# A helical minibinder against a DUF4442 domain-containing protein

The starting design was a helical minibinder of 77 residues that lay with its second helix across a largely nonpolar patch of its target, a DUF4442 domain-containing protein from Mycobacteriales. All structures and binding effects here are computed estimates that only experiments could confirm.

Target sequence: MAATADMTEMPWIRWLDLDTEFGSDGSFRVIQRRPKAEHLNHNGHVNAPVIYGVAEVAGAGAAVIAAGVAGTGAYTVIKRAAIEYQRPAQGGVTASAKVDSDLAAHLQAELIAGRGCDVPVDVELRDSTAATTGTCQFVVTLRRPRG

Starting binder: SDYDDPDDPELASMKGDAALLLMYLQWMVEQGADPKDIIALARALIETMTSPRMSKNPRMRRYARILARILRDAEAQ

The two are predicted to dock like this:
């Protein structure tokens, strides 16, 4: 394997202690394998805000990947988020996201034209047992700096 | 807002996005993606990471060297 990049320059993300990988379908996966004690609630489950943080990294990252070359030099902002906590997360949290190819093509066209674009991104949440524990819907804004 | 430039949160975001795209590019190589797609992304990332704002970060300079090797290999195909 070639040397890998590291997204740990942001203290908040480093605190989450995440691994990243890509599924065979190109989905972006963000994984908290071993939550630290400060990540857990009194029941030993991963705290809701921590789960949201893992999901947010996956959603924003999937949008960046979808933008690809067209998004190089752009910046990303979460415009809206909705999360449903369906089951307590045990062991760890995996967030998985992929932007549909038609939507990715639209995003790229908007960025090439010099316009910003709002991208809906669905994120699936699972715990260490591979059970679905929740879902997220993000709207991610990508913009090129004007000047 | 990051370790290298705490007064520039946009720069911190751009560094994270660039690092993610490098990881994605490495995955594309592992999957045998079309060399034209690899070349296009590698060139865009090199340009970004070698810009004056970004190249002050030793990590961005290291990533640019990794990208140069990937680009060279893809161009040879």
């Amino acid at each position: 394997m070639a040397a890998t990049a590291d997204m740990t320059e942001m203290p908040w993300i480093r605190w989450l202690d995440l691994d990243t990988e890509f599924g065979s379908d190109g989905s972006f996966r963000v994984i908290q394998r071993r939550p630290k004690a400060e990540h857990l609630n009194h029941n030993g489950h991963v705290n809701a805000p921590v789960i949201y943080g893992v999901a947010e990294v996956a959603g924003a990252g999937a949008a960046v990947i979808a933008a690809g070359v067209a998004g190089t030099g752009a910046y990303t902002v979460i415009k809206r988020a909705a999360i449903e906590y369906q089951r307590p997360a045990q062991g760890g949290v995996t967030a998985s996201a992929k932007v549909d190819s038609d939507l990715a093509a639209h995003l790229q066209a908007e960025l090439i034209a010099g316009r910003g674009c709002d991208v809906p991104v669905d994120v699936e949440l699972r715990d260490s047992t591979a059970a679905t524990t929740g879902t997220c819907q993000f709207v991610v804004t990508l913009r090129r700096p004007r000047g | 807002s990051d370790y290298d430039d705490p007064d520039d949160p946009e720069l911190a975001s751009m560094k994270g996005d660039a690092a993610l795209l490098l990881m994605y590019l490495q995955w594309m190589v592992e999957q045998g993606a079309d060399p034209k797609d690899i070349i296009a992304l590698a060139r865009a990332l090199i340009e970004t990471m070698t810009s004056p704002r970004m190249s002050k970060n030793p990590r961005m300079r290291r990533y640019a060297r990794i990208l140069a090797r990937i680009l060279r290999d893809a161009e040879a195909q």

On binder helix 2, L20 nestled among target F28, G61, V64 and I65, while M23, Y24 and W27 gathered around target F22. Helix 3 rested L41 and A44 on target V69 and T72. Along a more polar edge, loop residue N57 and helix 4 residue R59 engaged target E9, and binder Y63 hydrogen-bonded to the backbone of target D6. Each swap was made on the current lead and judged against it, beginning with this design.

## The faces of helices 2 and 3

The first step, A44R in helix 3, ranked lower than the starting design. Alanine had sat against target T72, whereas arginine leaned on target V69, and elsewhere binder R59 lost its salt bridge to target E9. A long, charged side chain probably fitted poorly where a methyl group had been enough.

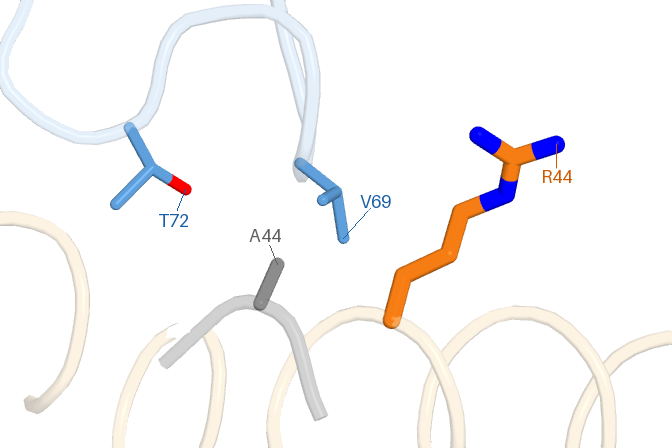
Binder A44R near target V69 and T72, with the old side chain gray, the new one orange and target residues blue. Only one of the repeated predictions is pictured each time, with dashes for its possible hydrogen bonds; the description keeps to bonds found in a majority of the models.

Next door, L45F made the modelled interaction much weaker. Leucine had only grazed target T72; phenylalanine settled on target V69, and the whole binder shifted. New contacts formed, including binder M14 with target T72, but binder E10, L21 and L41 came away from target Y75, V64 and V69, respectively. The ring apparently could not be housed without disturbing the surrounding interface.

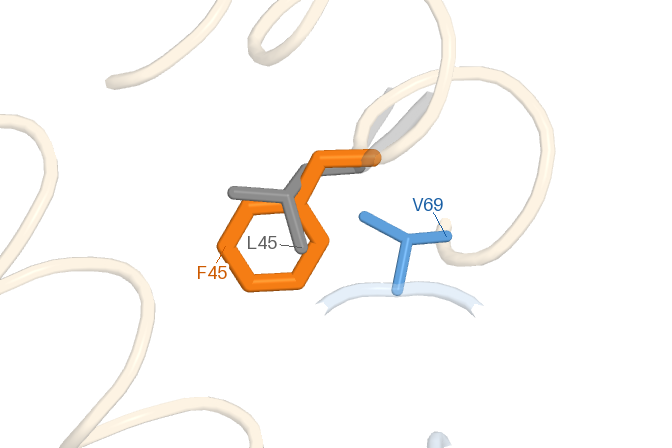
Binder L45F beside target V69, with the old binder laid onto the new pose.

Q26F, in helix 2, left the ranking essentially unchanged. Glutamine had brushed target A2, and phenylalanine lay against target M1, while binder A19 and L21 picked up target M7 and T72. Chain ends are often mobile, so covering the target's first residue may have been worth little, and the swap was not kept.

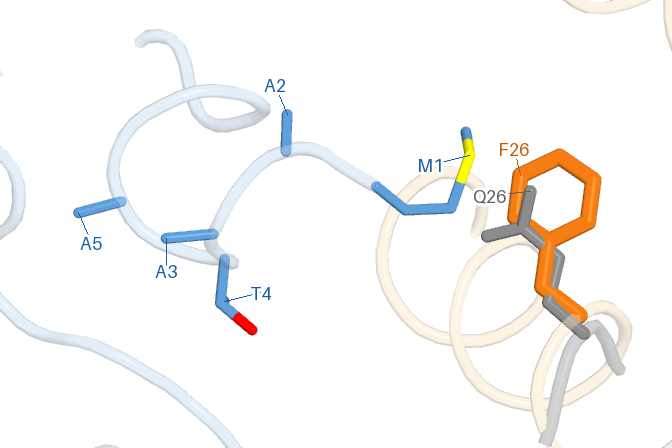
Binder Q26F alongside target residues M1 through A5.

With E10R, earlier in the same helix, the design scored about level with the current lead. Arginine rested on target Y75 just as glutamate had, and binder Y3 gained a contact with target P145. Tolerance of a charge reversal suggested that contact with the ring mattered more here than the sign of the charge. Glutamate stayed.

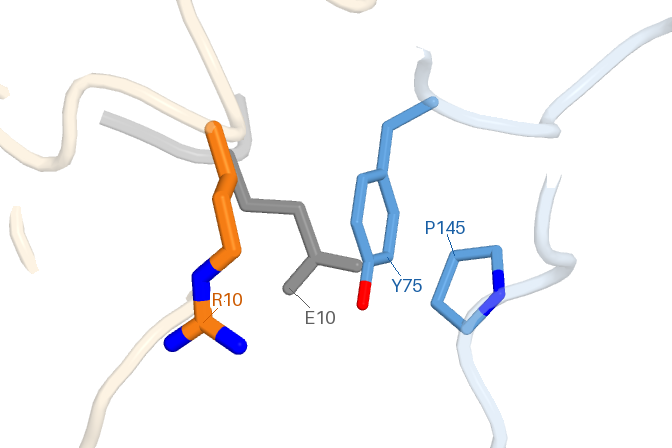
Binder E10R with target Y75 and P145.

L20K, in the middle of helix 2, ranked far lower. Leucine had filled the hollow lined by target F28, G61, V64 and I65, and the lysine variant could not be placed reliably on the target at all. The likely cause was the cost of stripping water from a charged amine and burying it among nonpolar groups.

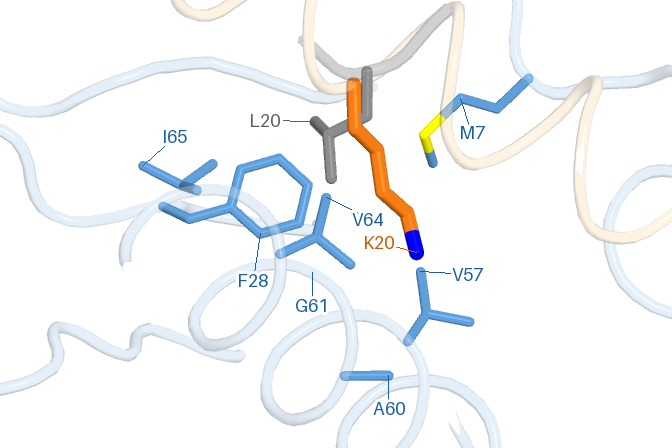
Binder L20K laid onto the earlier design's pose, among target residues including F28, G61, V64 and I65.

Back on helix 3, A44Y scored far below the current lead. Tyrosine kept alanine's contact with target T72 and added target V69, so the contacts alone did not explain the drop. Taken with the arginine result, it suggested that this helix approached the target too closely to carry a large side chain comfortably at position 44.

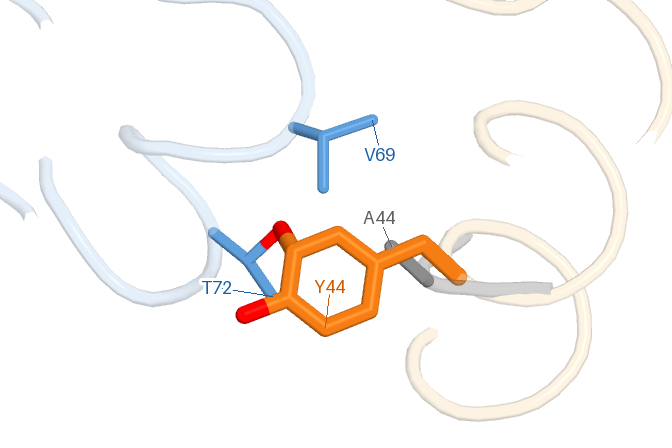
Binder A44Y next to target V69 and T72.

The L45S swap made no appreciable difference to the modelled interaction and was set aside. Serine, like leucine, only skimmed target T72. Elsewhere, binder S13 gained a hydrogen bond to target T76, and binder M14 and L41 met target Y75 and G68. In this design, position 45 seemed to accept a smaller side chain much more readily than an aromatic one.

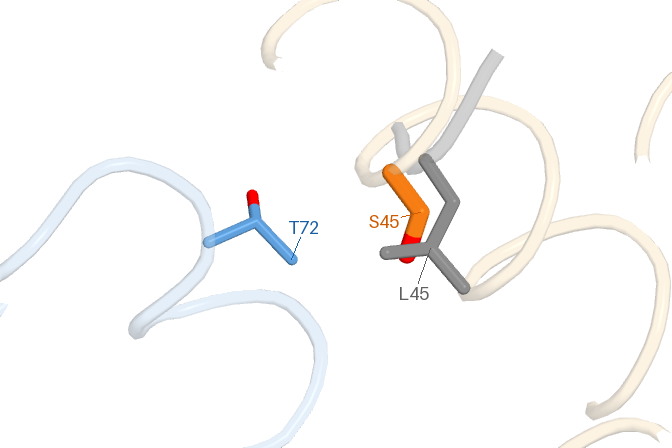
Binder L45S and target T72.

## Around the target's N-terminal stretch and the binder's outer helices

M60S, in helix 4, ranked lower. Neither methionine nor serine held a consistent contact with the target, and the decline came despite a new hydrogen bond from binder D17 to target T76 and a salt bridge from binder R62 to target D6. The interface offered no clear explanation, though methionine may have helped support the binder's own fold.

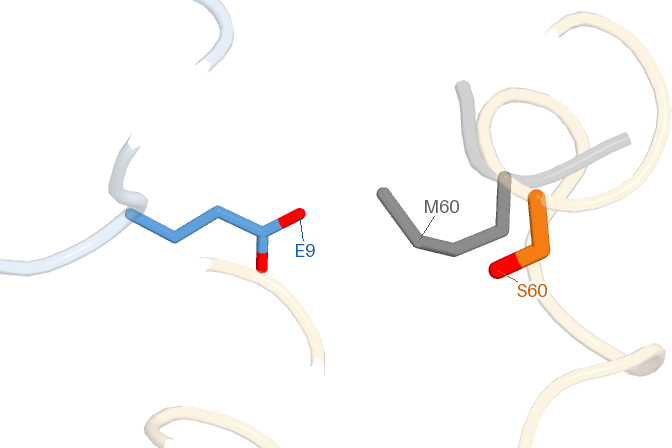
Binder M60S, shown with target E9.

The modelled interaction became much weaker with A19D in helix 2. Alanine had fitted against target D6, whereas aspartate lost that contact and made only glancing ones with target A5 and M7. Placing a carboxylate in a tight spot beside an acidic target residue plausibly brought both repulsion and a desolvation cost.

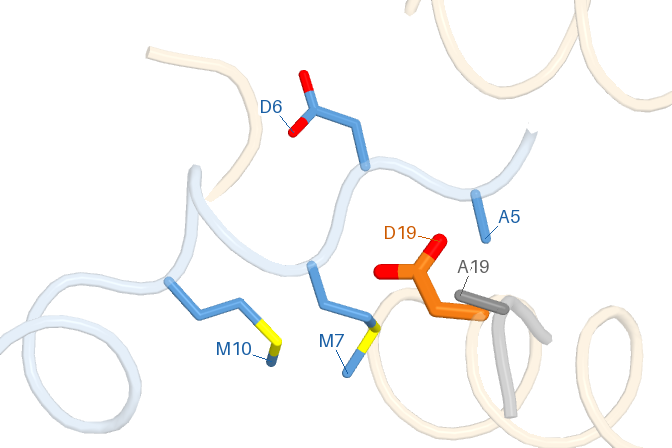
Binder A19D among target A5, D6, M7 and M10.

P6I, in helix 1, scored above the starting design and became the current lead. Neither proline nor isoleucine had a lasting contact with the target. The differences lay elsewhere: binder S13 gained a hydrogen bond to target T76, binder M23 reached target T20, and binder W27 left target G26. Proline restricts the backbone and lacks an amide hydrogen, so replacing it may have let helix 1 and the start of helix 2 settle differently, an indirect effect that the contacts could not establish.

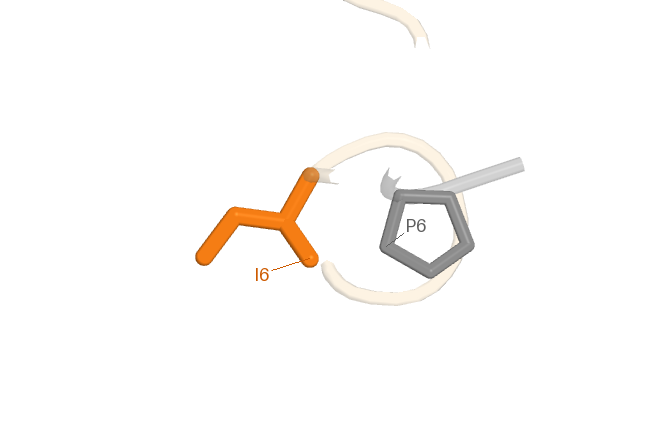
Binder P6I, with the old binder laid onto the new pose and no target residue near enough to draw.

On that new background, R62I in helix 4 weakened the modelled interaction. Arginine had only brushed target T4, and isoleucine found no steady partner. Farther away, binder S13 lost its hydrogen bonding to target T76 and binder M14 lost target P145, although binder W27 and R59 gained contacts with target G26 and D6. A charged residue may simply have suited this peripheral site better than a branched, nonpolar one with less taste for helices.

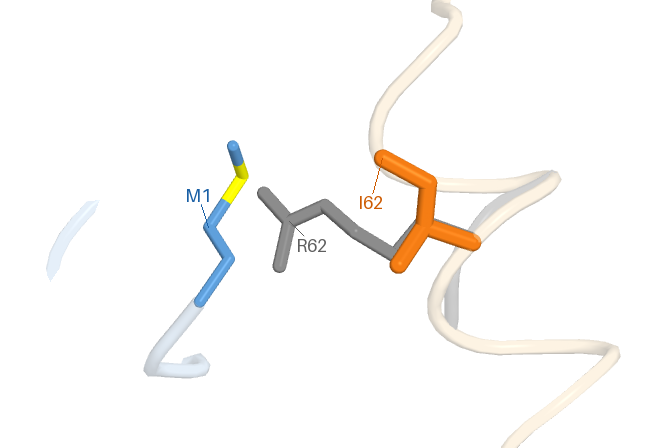
Binder R62I with target M1, the old binder laid onto the new pose.

## The flanks of the hydrophobic patch

L45Q ranked lower than the current lead. In that lead, the helix 3 leucine had come to rest squarely on target T72, and glutamine gave up the contact. Hydrogen bonds from binder E10 to target Y75 and from binder S13 to target T76 also disappeared, despite some added packing along helix 2. Since serine had been tolerated earlier, polarity alone was an unlikely cause; glutamine's greater length, or a larger role for leucine after P6I, may have made the difference.

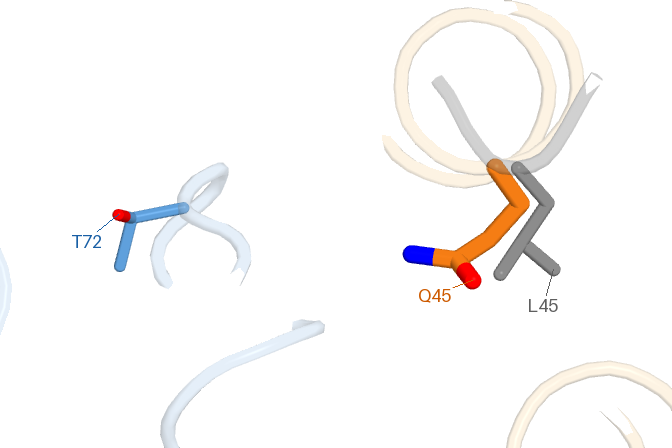
Binder L45Q near target T72.

Q26M in helix 2 scored about the same as the current lead and was not carried forward. Glutamine had lightly touched target A3, T4 and A5, while methionine made no persistent contact. Gains elsewhere, including a hydrogen bond from binder N57 to target E9, brought no clear benefit. As with phenylalanine, position 26 appeared to contribute little.

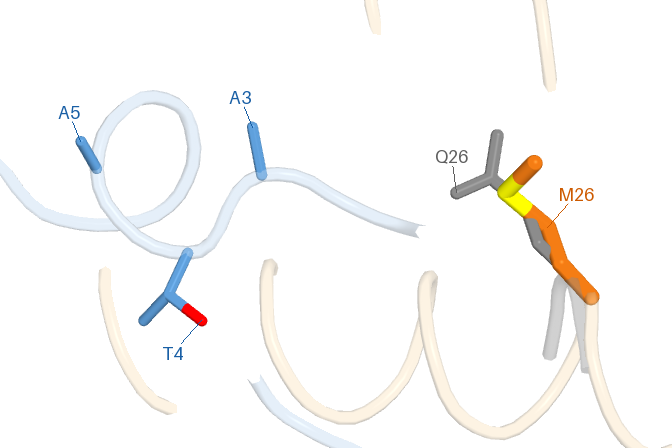
Binder Q26M with target A3, T4 and A5.

D17N, also in helix 2, strengthened the modelled interaction and joined P6I in the current lead. Aspartate had lain against target V64 and hydrogen-bonded to the backbone and side chain of target T76. Asparagine kept the V64 contact but bonded to the backbone of target A74 instead, and binder L21 gained target T72. A neutral amide was probably cheaper to bury beside valine, and unlike a carboxylate it could donate a hydrogen bond to a backbone carbonyl.

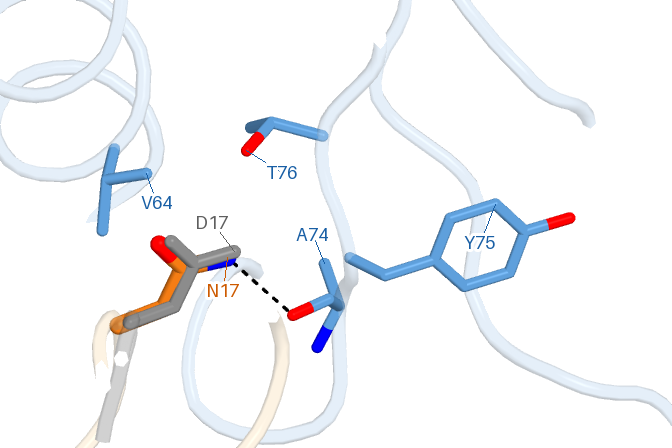
Binder D17N with target V64, A74, Y75 and T76.

## Along the length of helix 2

A12N did not noticeably move the ranking, and alanine was retained. Both side chains made only marginal contact with target M10. The position presumably had room for a small polar group but offered it no useful partner.

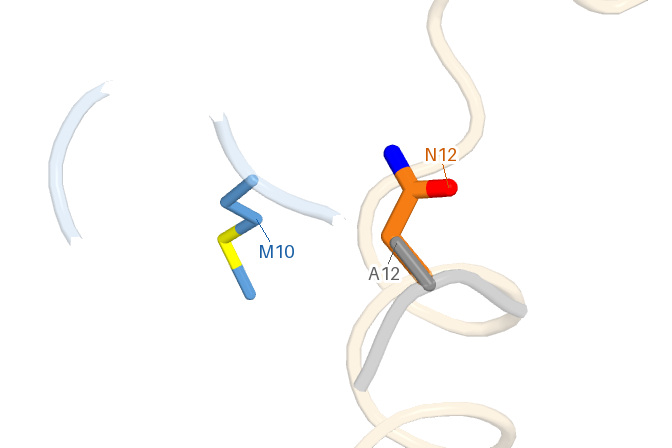
Binder A12N beside target M10.

The M14F variant scored far below the current lead. Methionine had spanned target Y75 and P145; phenylalanine stayed on Y75 but exchanged P145 for target G73. A flexible, unbranched chain could probably follow this surface in a way that a rigid ring could not, although both are hydrophobic.

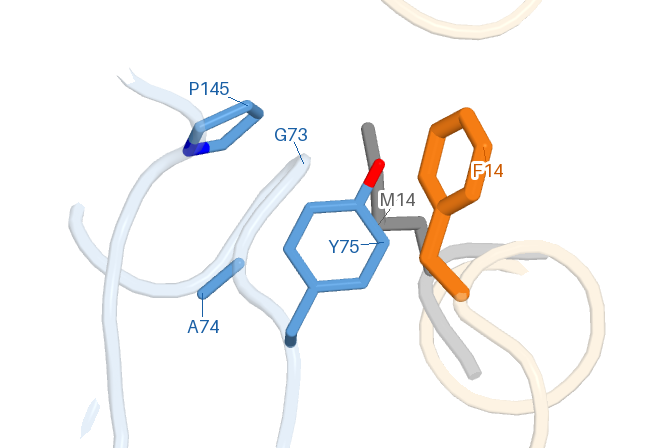
Binder M14F among target G73, A74, Y75 and P145.

After W27H, the modelled interaction was about as strong as before. Histidine lay against target F22 as tryptophan had, suggesting that a smaller, more polar ring could cover this end of the patch. The current lead kept its tryptophan.

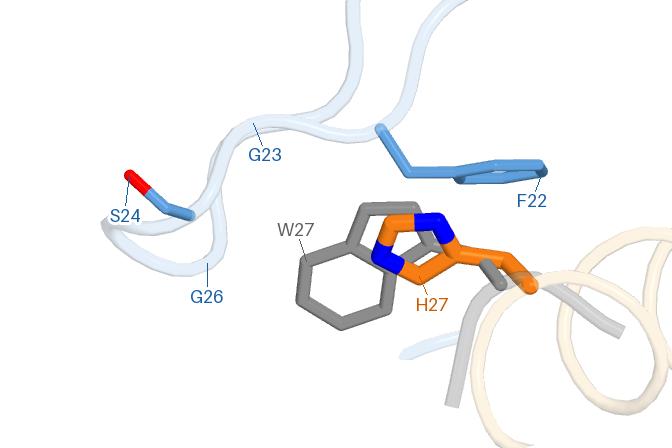
Binder W27H with target F22, G23, S24 and G26.

L20I ranked roughly even with the current lead and was not adopted. Isoleucine preserved leucine's contacts with target M7, F28, G61 and I65, though not V64. Around target E9, binder R59 added packing and binder D2 no longer brought its like charge close. Set against the lysine result, this suggested that the hollow needed nonpolar bulk but allowed some freedom in its shape.

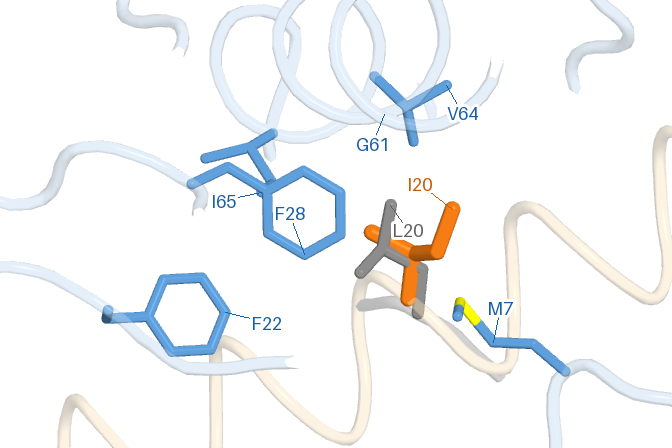
Binder L20I surrounded by target M7, F22, F28, G61, V64 and I65.

## The interface as a whole

The best design carried P6I and D17N. It ranked far higher than the starting design, and its interface was predicted with confidence.

Final binder: SDYDDIDDPELASMKGNAALLLMYLQWMVEQGADPKDIIALARALIETMTSPRMSKNPRMRRYARILARILRDAEAQ

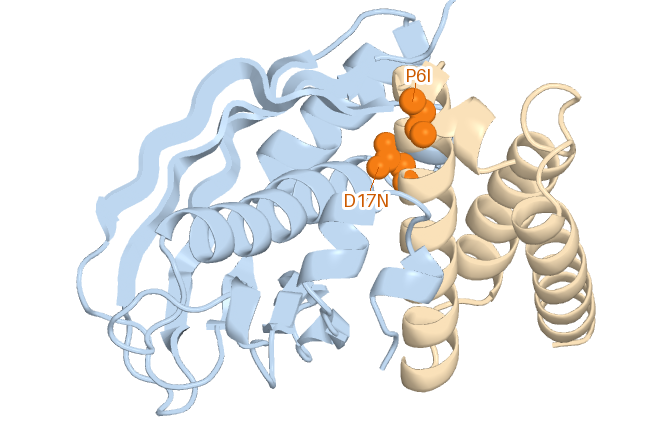
The final complex, with the target pale blue, the binder pale orange and the side chains that differ from the start as orange spheres.

The predictions favored a hydrophobic face on binder helix 2, centered on leucine or isoleucine at position 20 in the hollow around target F28, V64 and I65. Binder L21, M23 and Y24 extended that face, though they were never swapped, and either tryptophan or histidine served at position 27 against target F22. Toward target A74 through T76, the preferred arrangement combined a flexible methionine at binder position 14 with neutral hydrogen-bonding groups at 13 and 17.

On helix 3, the models favored a small alanine at 44, with L41 on target V69 and L45 and T48 on target T72. At the polar edge, binder K15, N57 and R59 met target E9, and binder Y63 held the backbone of target D6, all contacts that no swap tested directly. Away from the main interface, isoleucine ranked above proline at binder position 6, and M60 and R62 were worth keeping. The choices to avoid, as far as the predictions went, were a buried charge at 20, an acid at 19, large side chains at 44, phenylalanine at 14 or 45, and glutamine at 45.